How can an antibody cover a patch of oily side chains while satisfying the polar groups scattered among them? That is the problem posed by this site on a DUF3887 domain-containing protein from Acetobacteraceae, where helices and strands mix both kinds of chemistry.

Target sequence: MKKLMCAGLTMAALTMVGLPAARAATSETALATTDMKQMLGAIAHPDYSAFVAPASDGFKASVDSKKFEAQAQIIDSKIPLAQPYSVKFITTQKVGQFINYIFEVTLHNGDQVLTSLNLDAGKVAGFHLL

Starting antibody Fv: VH: QVQLVQSGAEVKKPGSSVKVSCKASGYTSKYLAISWVRQAPGQGLEYLGYIILGVGITNYNEKFKGRVTITADKSTSTAYMELSSLRSEDTAVYYCARMFGLLEPENSDDVWGQGTMVTVSS VL: DVVMTQSPLSLPVTLGQPASISCRSSQSLLNFFGNSDLNWFQQRPGQSPRRLIYKGSNLDSGVPDRFSGSGSGTDFTLKISRVEAEDVGVYYCMQYLFFQYTFGQGTKLEIK

Predicted complex (target, then binder):
Amino acid sequence: MKKLMCAGLTMAALTMVGLPAARAATSETALATTDMKQMLGAIAHPDYSAFVAPASDGFKASVDSKKFEAQAQIIDSKIPLAQPYSVKFITTQKVGQFINYIFEVTLHNGDQVLTSLNLDAGKVAGFHLL
Amino acid sequence: QVQLVQSGAEVKKPGSSVKVSCKASGYTSKYLAISWVRQAPGQGLEYLGYIILGVGITNYNEKFKGRVTITADKSTSTAYMELSSLRSEDTAVYYCARMFGLLEPENSDDVWGQGTMVTVSS
Amino acid sequence: DVVMTQSPLSLPVTLGQPASISCRSSQSLLNFFGNSDLNWFQQRPGQSPRRLIYKGSNLDSGVPDRFSGSGSGTDFTLKISRVEAEDVGVYYCMQYLFFQYTFGQGTKLEIK
Repeated sequence: MKKLMCAGLTMAALTMVGLPAARAATSETALATTDMKQMLGAIAHPDYSAFVAPASDGFKASVDSKKFEAQAQIIDSKIPLAQPYSVKFITTQKVGQFINYIFEVTLHNGDQVLTSLNLDAGKVAGFHLL
Repeated sequence: QVQLVQSGAEVKKPGSSVKVSCKASGYTSKYLAISWVRQAPGQGLEYLGYIILGVGITNYNEKFKGRVTITADKSTSTAYMELSSLRSEDTAVYYCARMFGLLEPENSDDVWGQGTMVTVSS
Repeated sequence: DVVMTQSPLSLPVTLGQPASISCRSSQSLLNFFGNSDLNWFQQRPGQSPRRLIYKGSNLDSGVPDRFSGSGSGTDFTLKISRVEAEDVGVYYCMQYLFFQYTFGQGTKLEIK
């Protein structure tokens, strides 16, 4: 868990198994997308509780609640998430035993950032801004 | 194994542009981040920017704003770095590198191209 | 902008003796997770750079364990416990917090 958490920032098969696999991938992708939107929103308007709400206990323990607001403000100075942005799921990536979900975030000015998270038993176990 | 192979050395006049290529091979991920770093003779390393192959997202060092353009050709897995309005102080070895990967652990070995010498002479 | 300052810039060392290289950042490199976004690179004469250490203290694969990294936030140290002839070269720290990557000036390690 802590090994996948990186602020610097980098700090989600399919189809061949038929319908159940496709539905499961779609369902997990929808969850990952919802979690990414919530976590980005919690950075944009700093809210530690909202940021860690979708996360595993290990991830929560790794995020310093006392420093969260200051780090969120630093991120906002580089990536203006307080302005409107969109989130688009791109693909998944296998990282060891985890599935990493990769998103394209398009900022208000048209600039783009890649972000990612991974799920462990339906909880966010890693989160990265690229 | 990921390999990065760069275009050959170039000699350019002041005021012109140079475009260095970096062909990536041996990677399995759909996305690959390629960074550009230069080194003037006897000097240190200087970051120019990166591009993420697959989506075309770029990042630039502000020092080079307006002079550096990083592009990619997805069909050939090739990144390009173009530096315009060349000056004598742009004489350097230009490297492309994979210093972080989207589909590999952060502790994966970095990969560097062989370097491309660009000489800007009066 | 983040400024990375290395010390010393030139480091003559006797074979078999320890070497220590300092890197200081003008602002904290701690991320959300309490890790420092700081890498160390080695460039041997005539070669491309090679990463030795990531996140301040993690040794890259194939790097001899005589290399170690320590420090956090703004102050970092690369140590070589016993310098060997193959260690000759220039060593760079690099920060990668967010999208701004900045190298230190480099430290040239020479065998005297």

All structures here are computer models, and the effects on binding are predicted from them rather than measured. Numbering is sequential along each chain. Binder residues are marked VH or VL; unmarked residues belong to the target.

## Trial 1: CDR-H3 and CDR-L1

Does VH L103F with VL D37Y cost us anything in binding?

Prediction: No cost; binding roughly holds.

The VH leucine touches Q93 and I102, and its backbone hydrogen-bonds to Q93. In a shifted pose, phenylalanine trades Q93 for L114 and S116, perhaps an even exchange. VL 37 only grazes the target either way. The starting design remains the running best.

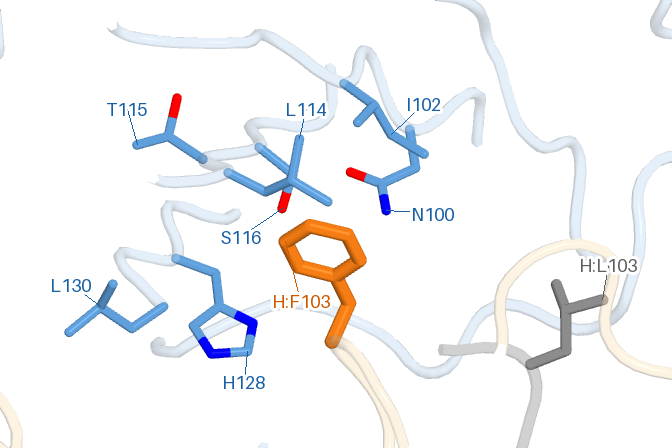
VH L103F near I102, L114 and S116, with the old binder overlaid on the new pose (old side chain gray, new orange, target blue). Each close-up shows one of several predicted models, with close polar atoms joined by dashes; the description keeps to bonds found in a majority of the models.

## Trial 2: CDR-H2 and CDR-L3

Would VH V55H with VL L97S count as affinity-maturing?

Prediction: No, affinity stays about flat.

Histidine reaches I90 and hydrogen-bonds to E104, where valine has no lasting contact. However, the pose moves and VH L103 loses its bond to Q93, possibly cancelling the gain. Neither residue at VL 97 engages the target steadily. Both mutations are dropped.

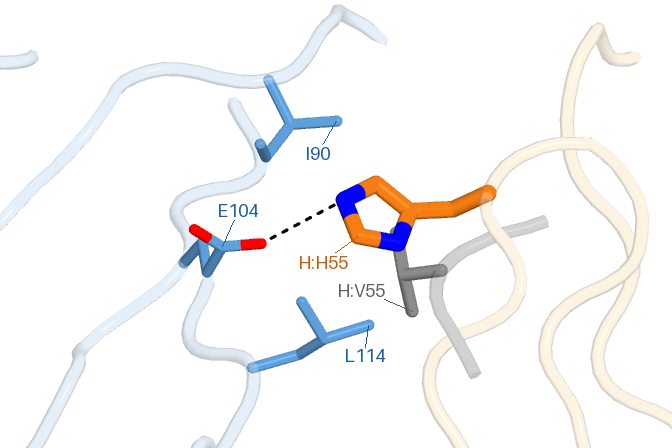
VH V55H with I90, E104 and L114.

## Trial 3: CDR-H2 and CDR-L3

Would VH I52F with VL F98P tighten or loosen the grip on the target?

Prediction: Tighten it.

VH 52 rests on L114 before and after. At VL 98, phenylalanine lies against I74, I75 and K78, whereas the compact, rigid proline meets I75 and L129. The binder resettles, gaining a hydrogen bond from VH Y50 to the L130 backbone and losing the one from VH L103 to Q93. A better overall fit may be responsible, though neither mutation can be credited alone. Both carry forward.

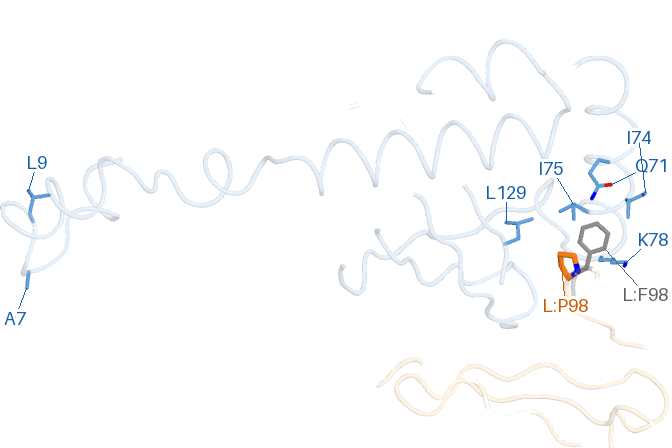
VL F98P with I74, I75, K78 and L129.

## Trial 4: CDR-H2 and CDR-H3

Is VH I57R with VH G101V expected to enhance or reduce affinity?

Prediction: Reduce it greatly.

VH I57 lies across E104, Q112, V113 and L114, while VH G101 just brushes L130. The variant cannot be placed reliably, so its contacts are unknown. Arginine might fit this partly oily surface poorly despite the nearby glutamate, or valine might strain a loop that needs glycine's flexibility. Neither is kept.

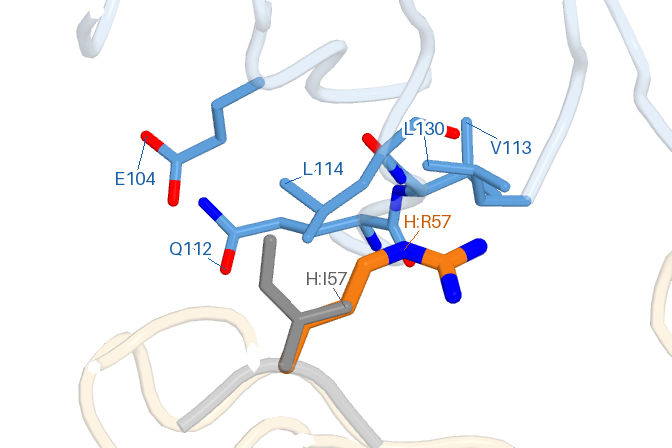
VH I57R overlaid on the earlier design's pose, near E104, Q112, V113 and L114.

## Trial 5: CDR-L1

Do you think VL F32I leaves the target bound more firmly than the running best does?

Prediction: No, less firmly.

Phenylalanine nestles among I43, F51, F68, Q71 and A72. Isoleucine retains only F51 and Q71, though its backbone hydrogen-bonds to the latter. The pose changes, and VL P98 leaves I75. The shorter side chain, branched close to the backbone, probably fills this hydrophobic pocket less well. Phenylalanine stays.

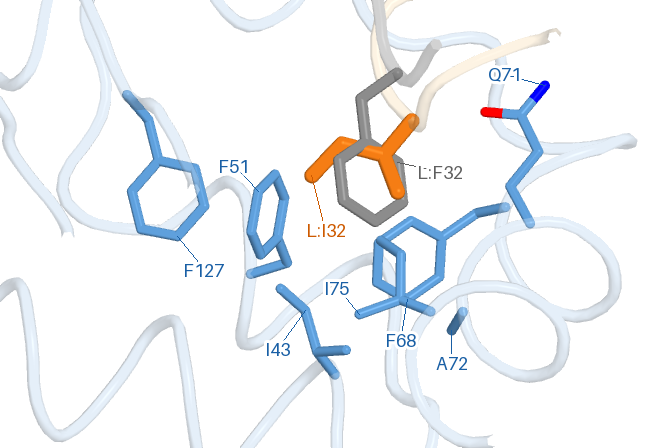
VL F32I among I43, F51, F68 and Q71.

## Trial 6: CDR-H2 and CDR-L3

What does VH I57Q with VL L97Q do to affinity?

Prediction: Lowers it sharply.

Two hydrophobic residues turn polar: VH I57 on the strand surface around L114, and VL L97 at the fringe of K78. No dependable pose emerges. Both steep drops so far replace VH I57 with something polar, suggesting that its packing matters, but each includes a second mutation. The pair is discarded.

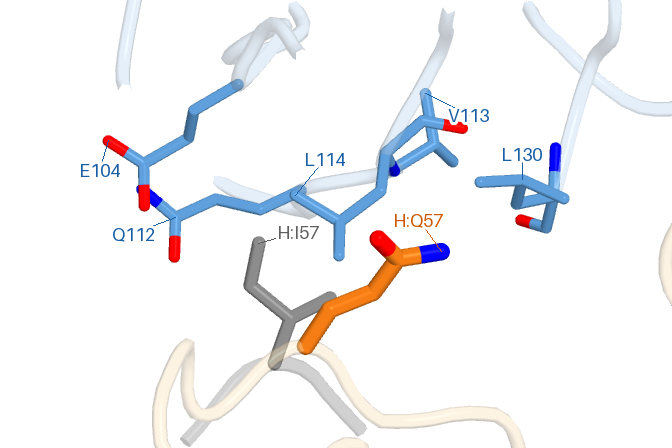
VH I57Q overlaid on the earlier design's pose, beside E104, Q112, V113 and L114.

## Trial 7: CDR-L1

Does VL F33Q cost us any binding?

Prediction: No, it gains binding.

Phenylalanine contacts F59, S62, V63 and F127. Glutamine instead lies against G126 and H128, hydrogen-bonds to the F127 backbone, and bonds through its own backbone to S62. Elsewhere, VH L103 gains L130 and VL F32 exchanges A72 for F127. An amide can satisfy a strand's exposed backbone groups as a phenyl ring cannot, which may explain the gain. The mutation joins the running best.

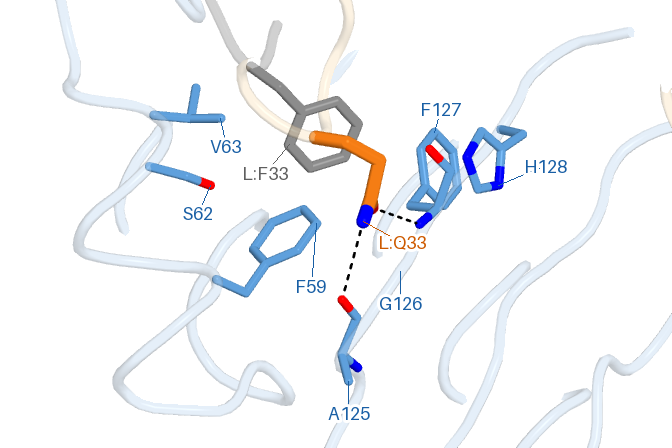
VL F33Q with F59, S62, G126, F127 and H128.

## Trial 8: CDR-H3 and CDR-L3

Would VH L103N with VL P98W mature the antibody's affinity?

Prediction: No, it erodes affinity.

Asparagine gives up leucine's contacts with I102 and L130 and scarcely reaches Q93. Tryptophan keeps I75 and L129 and adds Q71 and I74, but loses proline's backbone hydrogen bond to K78. In the altered pose, VH L102 finds I102 while VL Q33 leaves H128. Either lost hydrophobic packing or added bulk could be responsible, and both mutations are set aside.

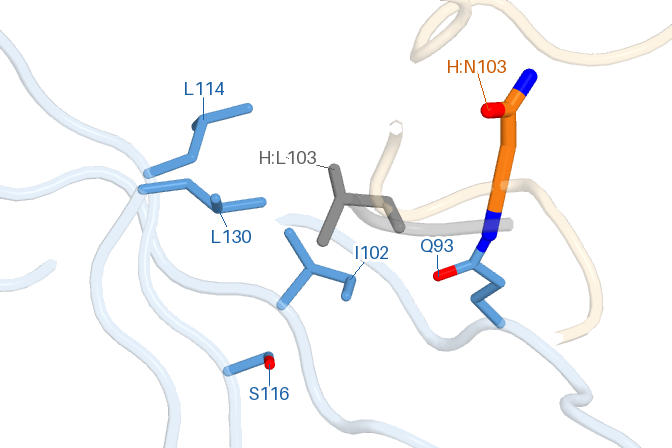
VH L103N with Q93, I102 and L130.

## Trial 9: CDR-H3 and CDR-L1

Would VH L103Y with VL F32L tighten or loosen the grip?

Prediction: Loosen it.

Tyrosine sits against Q93 instead of I102 and L130, although VH L102 picks up I102. Leucine at VL 32 keeps the pocket contacts except F127. VL Q33 also parts from H128, and VL P98 from I75. With losses this scattered, the trial cannot assign blame to one mutation. The running best stands.

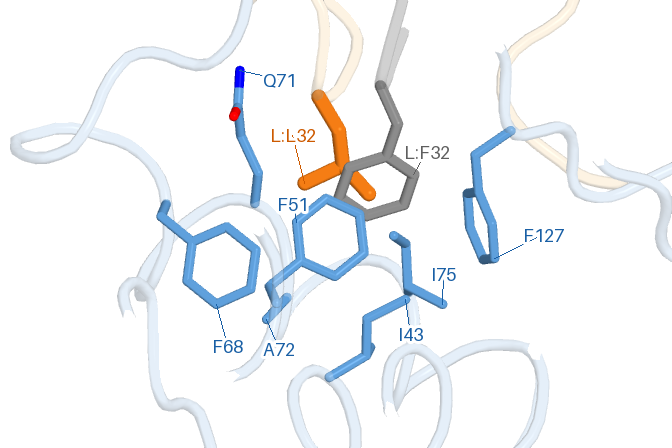
VL F32L among I43, F51, F68 and F127.

## Trial 10: CDR-L3

Is VL L97F expected to be affinity-enhancing or affinity-reducing?

Prediction: Enhancing.

Leucine only skims K78, whereas phenylalanine settles onto I74 and I75. VH P105 also gains contact with V95. The larger ring probably covers a hydrophobic helix face that leucine leaves open. This mutation carries forward.

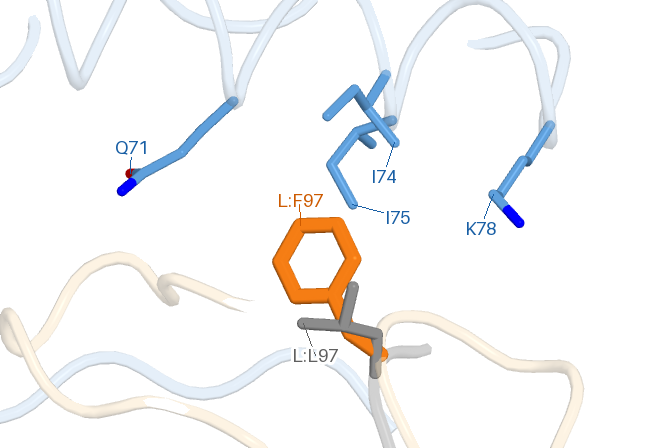
VL L97F beside I74, I75 and K78.

## Trial 11: CDR-H1 and CDR-H3

In your view, does VH Y31L with VH L102F hold the target more firmly than the running best does?

Prediction: Yes, more firmly.

VH 31 moves from T91 to the oilier I102, a plausible partner for leucine. VH 102 stays on L130, now with a broader side chain. Better hydrophobic matching may outweigh two losses: the VH P105 contact with V95 and the VL Q33 backbone bond to S62. Both mutations are kept, their separate contributions unknown.

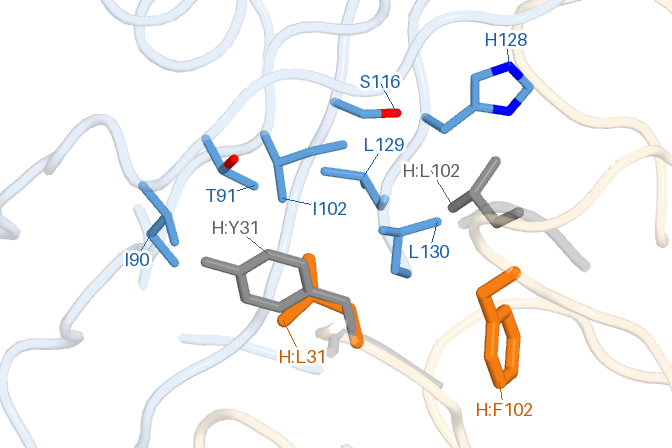
VH Y31L and VH L102F with T91, I102 and L130.

## Trial 12: CDR-L1

What does VL F32L alone do to affinity?

Prediction: Nothing meaningful; affinity holds steady.

This time leucine preserves all of phenylalanine's partners, including F127, and adds I75. VL Q33 gains F59 and G126, while VL P98 loses its bond to K78. Since leucine is tolerated and isoleucine is not, shape may matter more here than aromaticity. Suspicion in trial 9 now leans toward VH L103Y, although the surrounding design differs. The running best keeps phenylalanine.

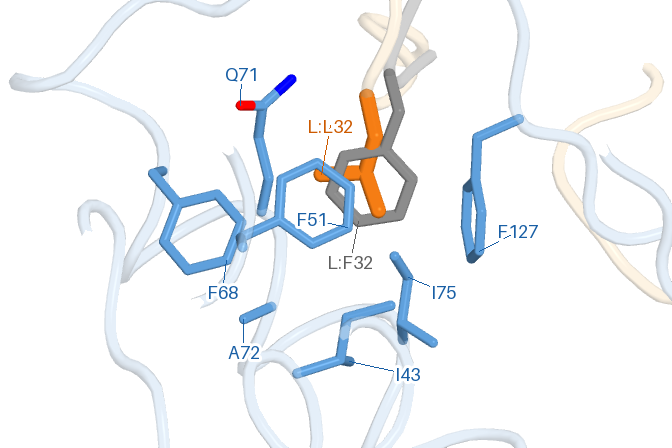
VL F32L with I43, F51, F68, I75 and F127.

## Trial 13: CDR-H3

Does VH E104P cost us anything in binding?

Prediction: No cost; binding is about the same.

Glutamate hardly meets Q93, while proline rests on H128. VH L31 gains Q93, VH P105 regains V95, and VH K65 forms a salt bridge with D111. The VH L103 backbone bond to Q93, present again in the running best, disappears. The contacts do not clearly explain why these additions yield nothing. The mutation is not adopted.

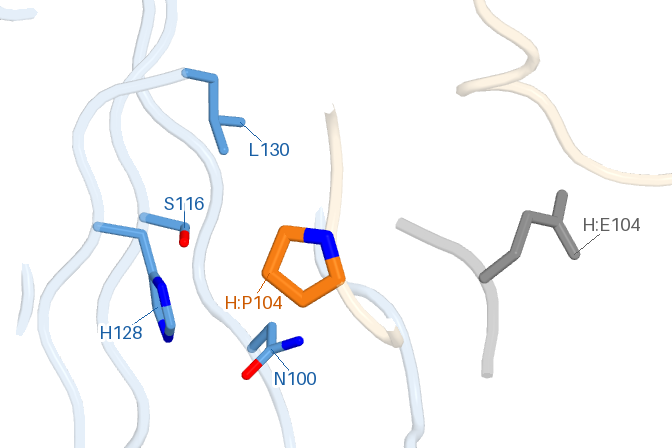
VH E104P near S116, H128 and L130, with the old binder overlaid on the new pose.

## Trial 14: CDR-L1

Would VL G34V be considered affinity-maturing?

Prediction: No, it erodes affinity.

Both residues merely brush S62, but their neighbours change. VL Q33 gains F59 while losing H128 and its hydrogen bond to the F127 backbone, and VL Q27 loses a hydrogen bond to K78. Glycine may allow a loop shape that valine cannot easily adopt. It stays in place.

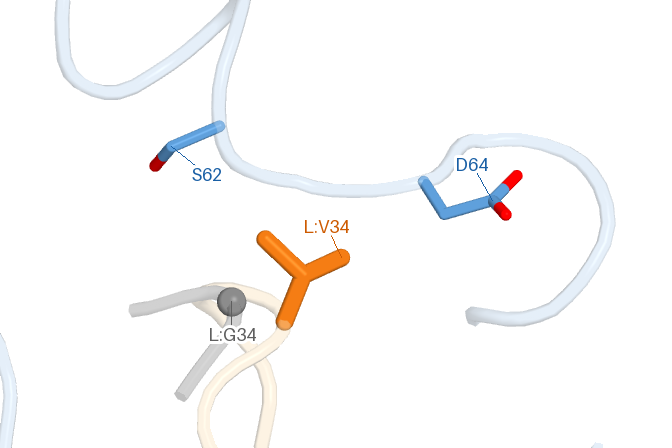
VL G34V beside S62 and D64.

## Trial 15: CDR-H3 and CDR-L3

Would VH E104P with VL P98L tighten or loosen the grip?

Prediction: Loosen it.

VH 104 moves from the edge of Q93 onto V95, and VH L103 again loses its bond to Q93. Leucine at VL 98 touches I75, K78 and L129 but lacks proline's backbone bond to K78. Because VH E104P alone is about neutral, VL P98L is the likelier cause, by itself or in combination. Neither is retained.

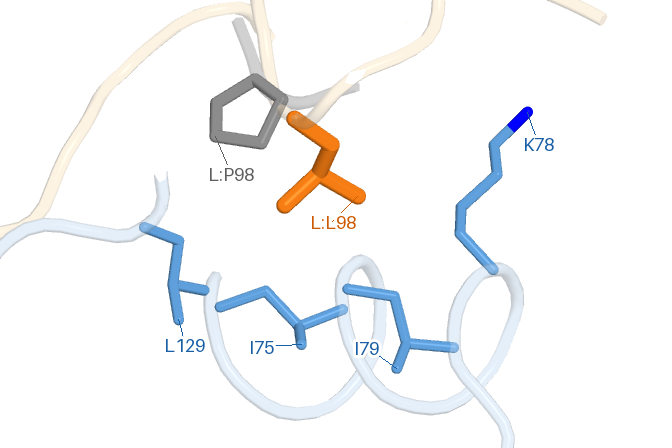
VL P98L with I75, K78, I79 and L129.

## What this target wants

The best design comes from trial 11 and is predicted to bind far better than the start, with a confidently modelled interface. It carries VH Y31L, VH I52F, VH L102F, VL F33Q, VL L97F and VL F98P.

Final sequence: VH: QVQLVQSGAEVKKPGSSVKVSCKASGYTSKLLAISWVRQAPGQGLEYLGYIFLGVGITNYNEKFKGRVTITADKSTSTAYMELSSLRSEDTAVYYCARMFGFLEPENSDDVWGQGTMVTVSS VL: DVVMTQSPLSLPVTLGQPASISCRSSQSLLNFQGNSDLNWFQQRPGQSPRRLIYKGSNLDSGVPDRFSGSGSGTDFTLKISRVEAEDVGVYYCMQYFPFQYTFGQGTKLEIK

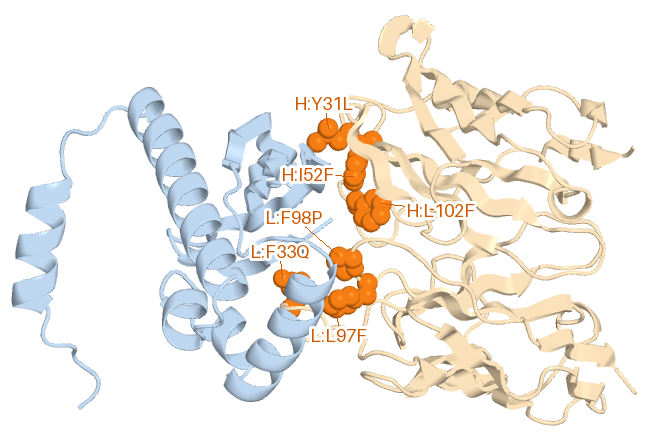
The final complex, with the target pale blue, the binder pale orange and side chains changed from the start as orange spheres.

The predictions favor hydrophobic cover on both strands and helices. On the strand side, VH F52 and VH I57 cover L114, VH L31 meets I102, and VH F102, VH L103 and VL F99 gather around L130. On the helix side, they favor phenylalanine at VL 97 against I74 and I75, and phenylalanine or leucine at VL 32 in the pocket of I43, F51 and F68.

They also favor well-placed hydrogen bonds, notably from glutamine at VL 33 to the F127 backbone, along with residues that probably set loop shape: glycine at VL 34 and proline at VL 98.

They disfavor isoleucine at VL 32 and valine at VL 34. Paired mutations argue, less certainly, against polar residues at VH 57 or VH 103 and bulky ones at VL 98. Extra contacts alone do not ensure better predicted binding, especially when existing hydrogen bonds are lost in exchange.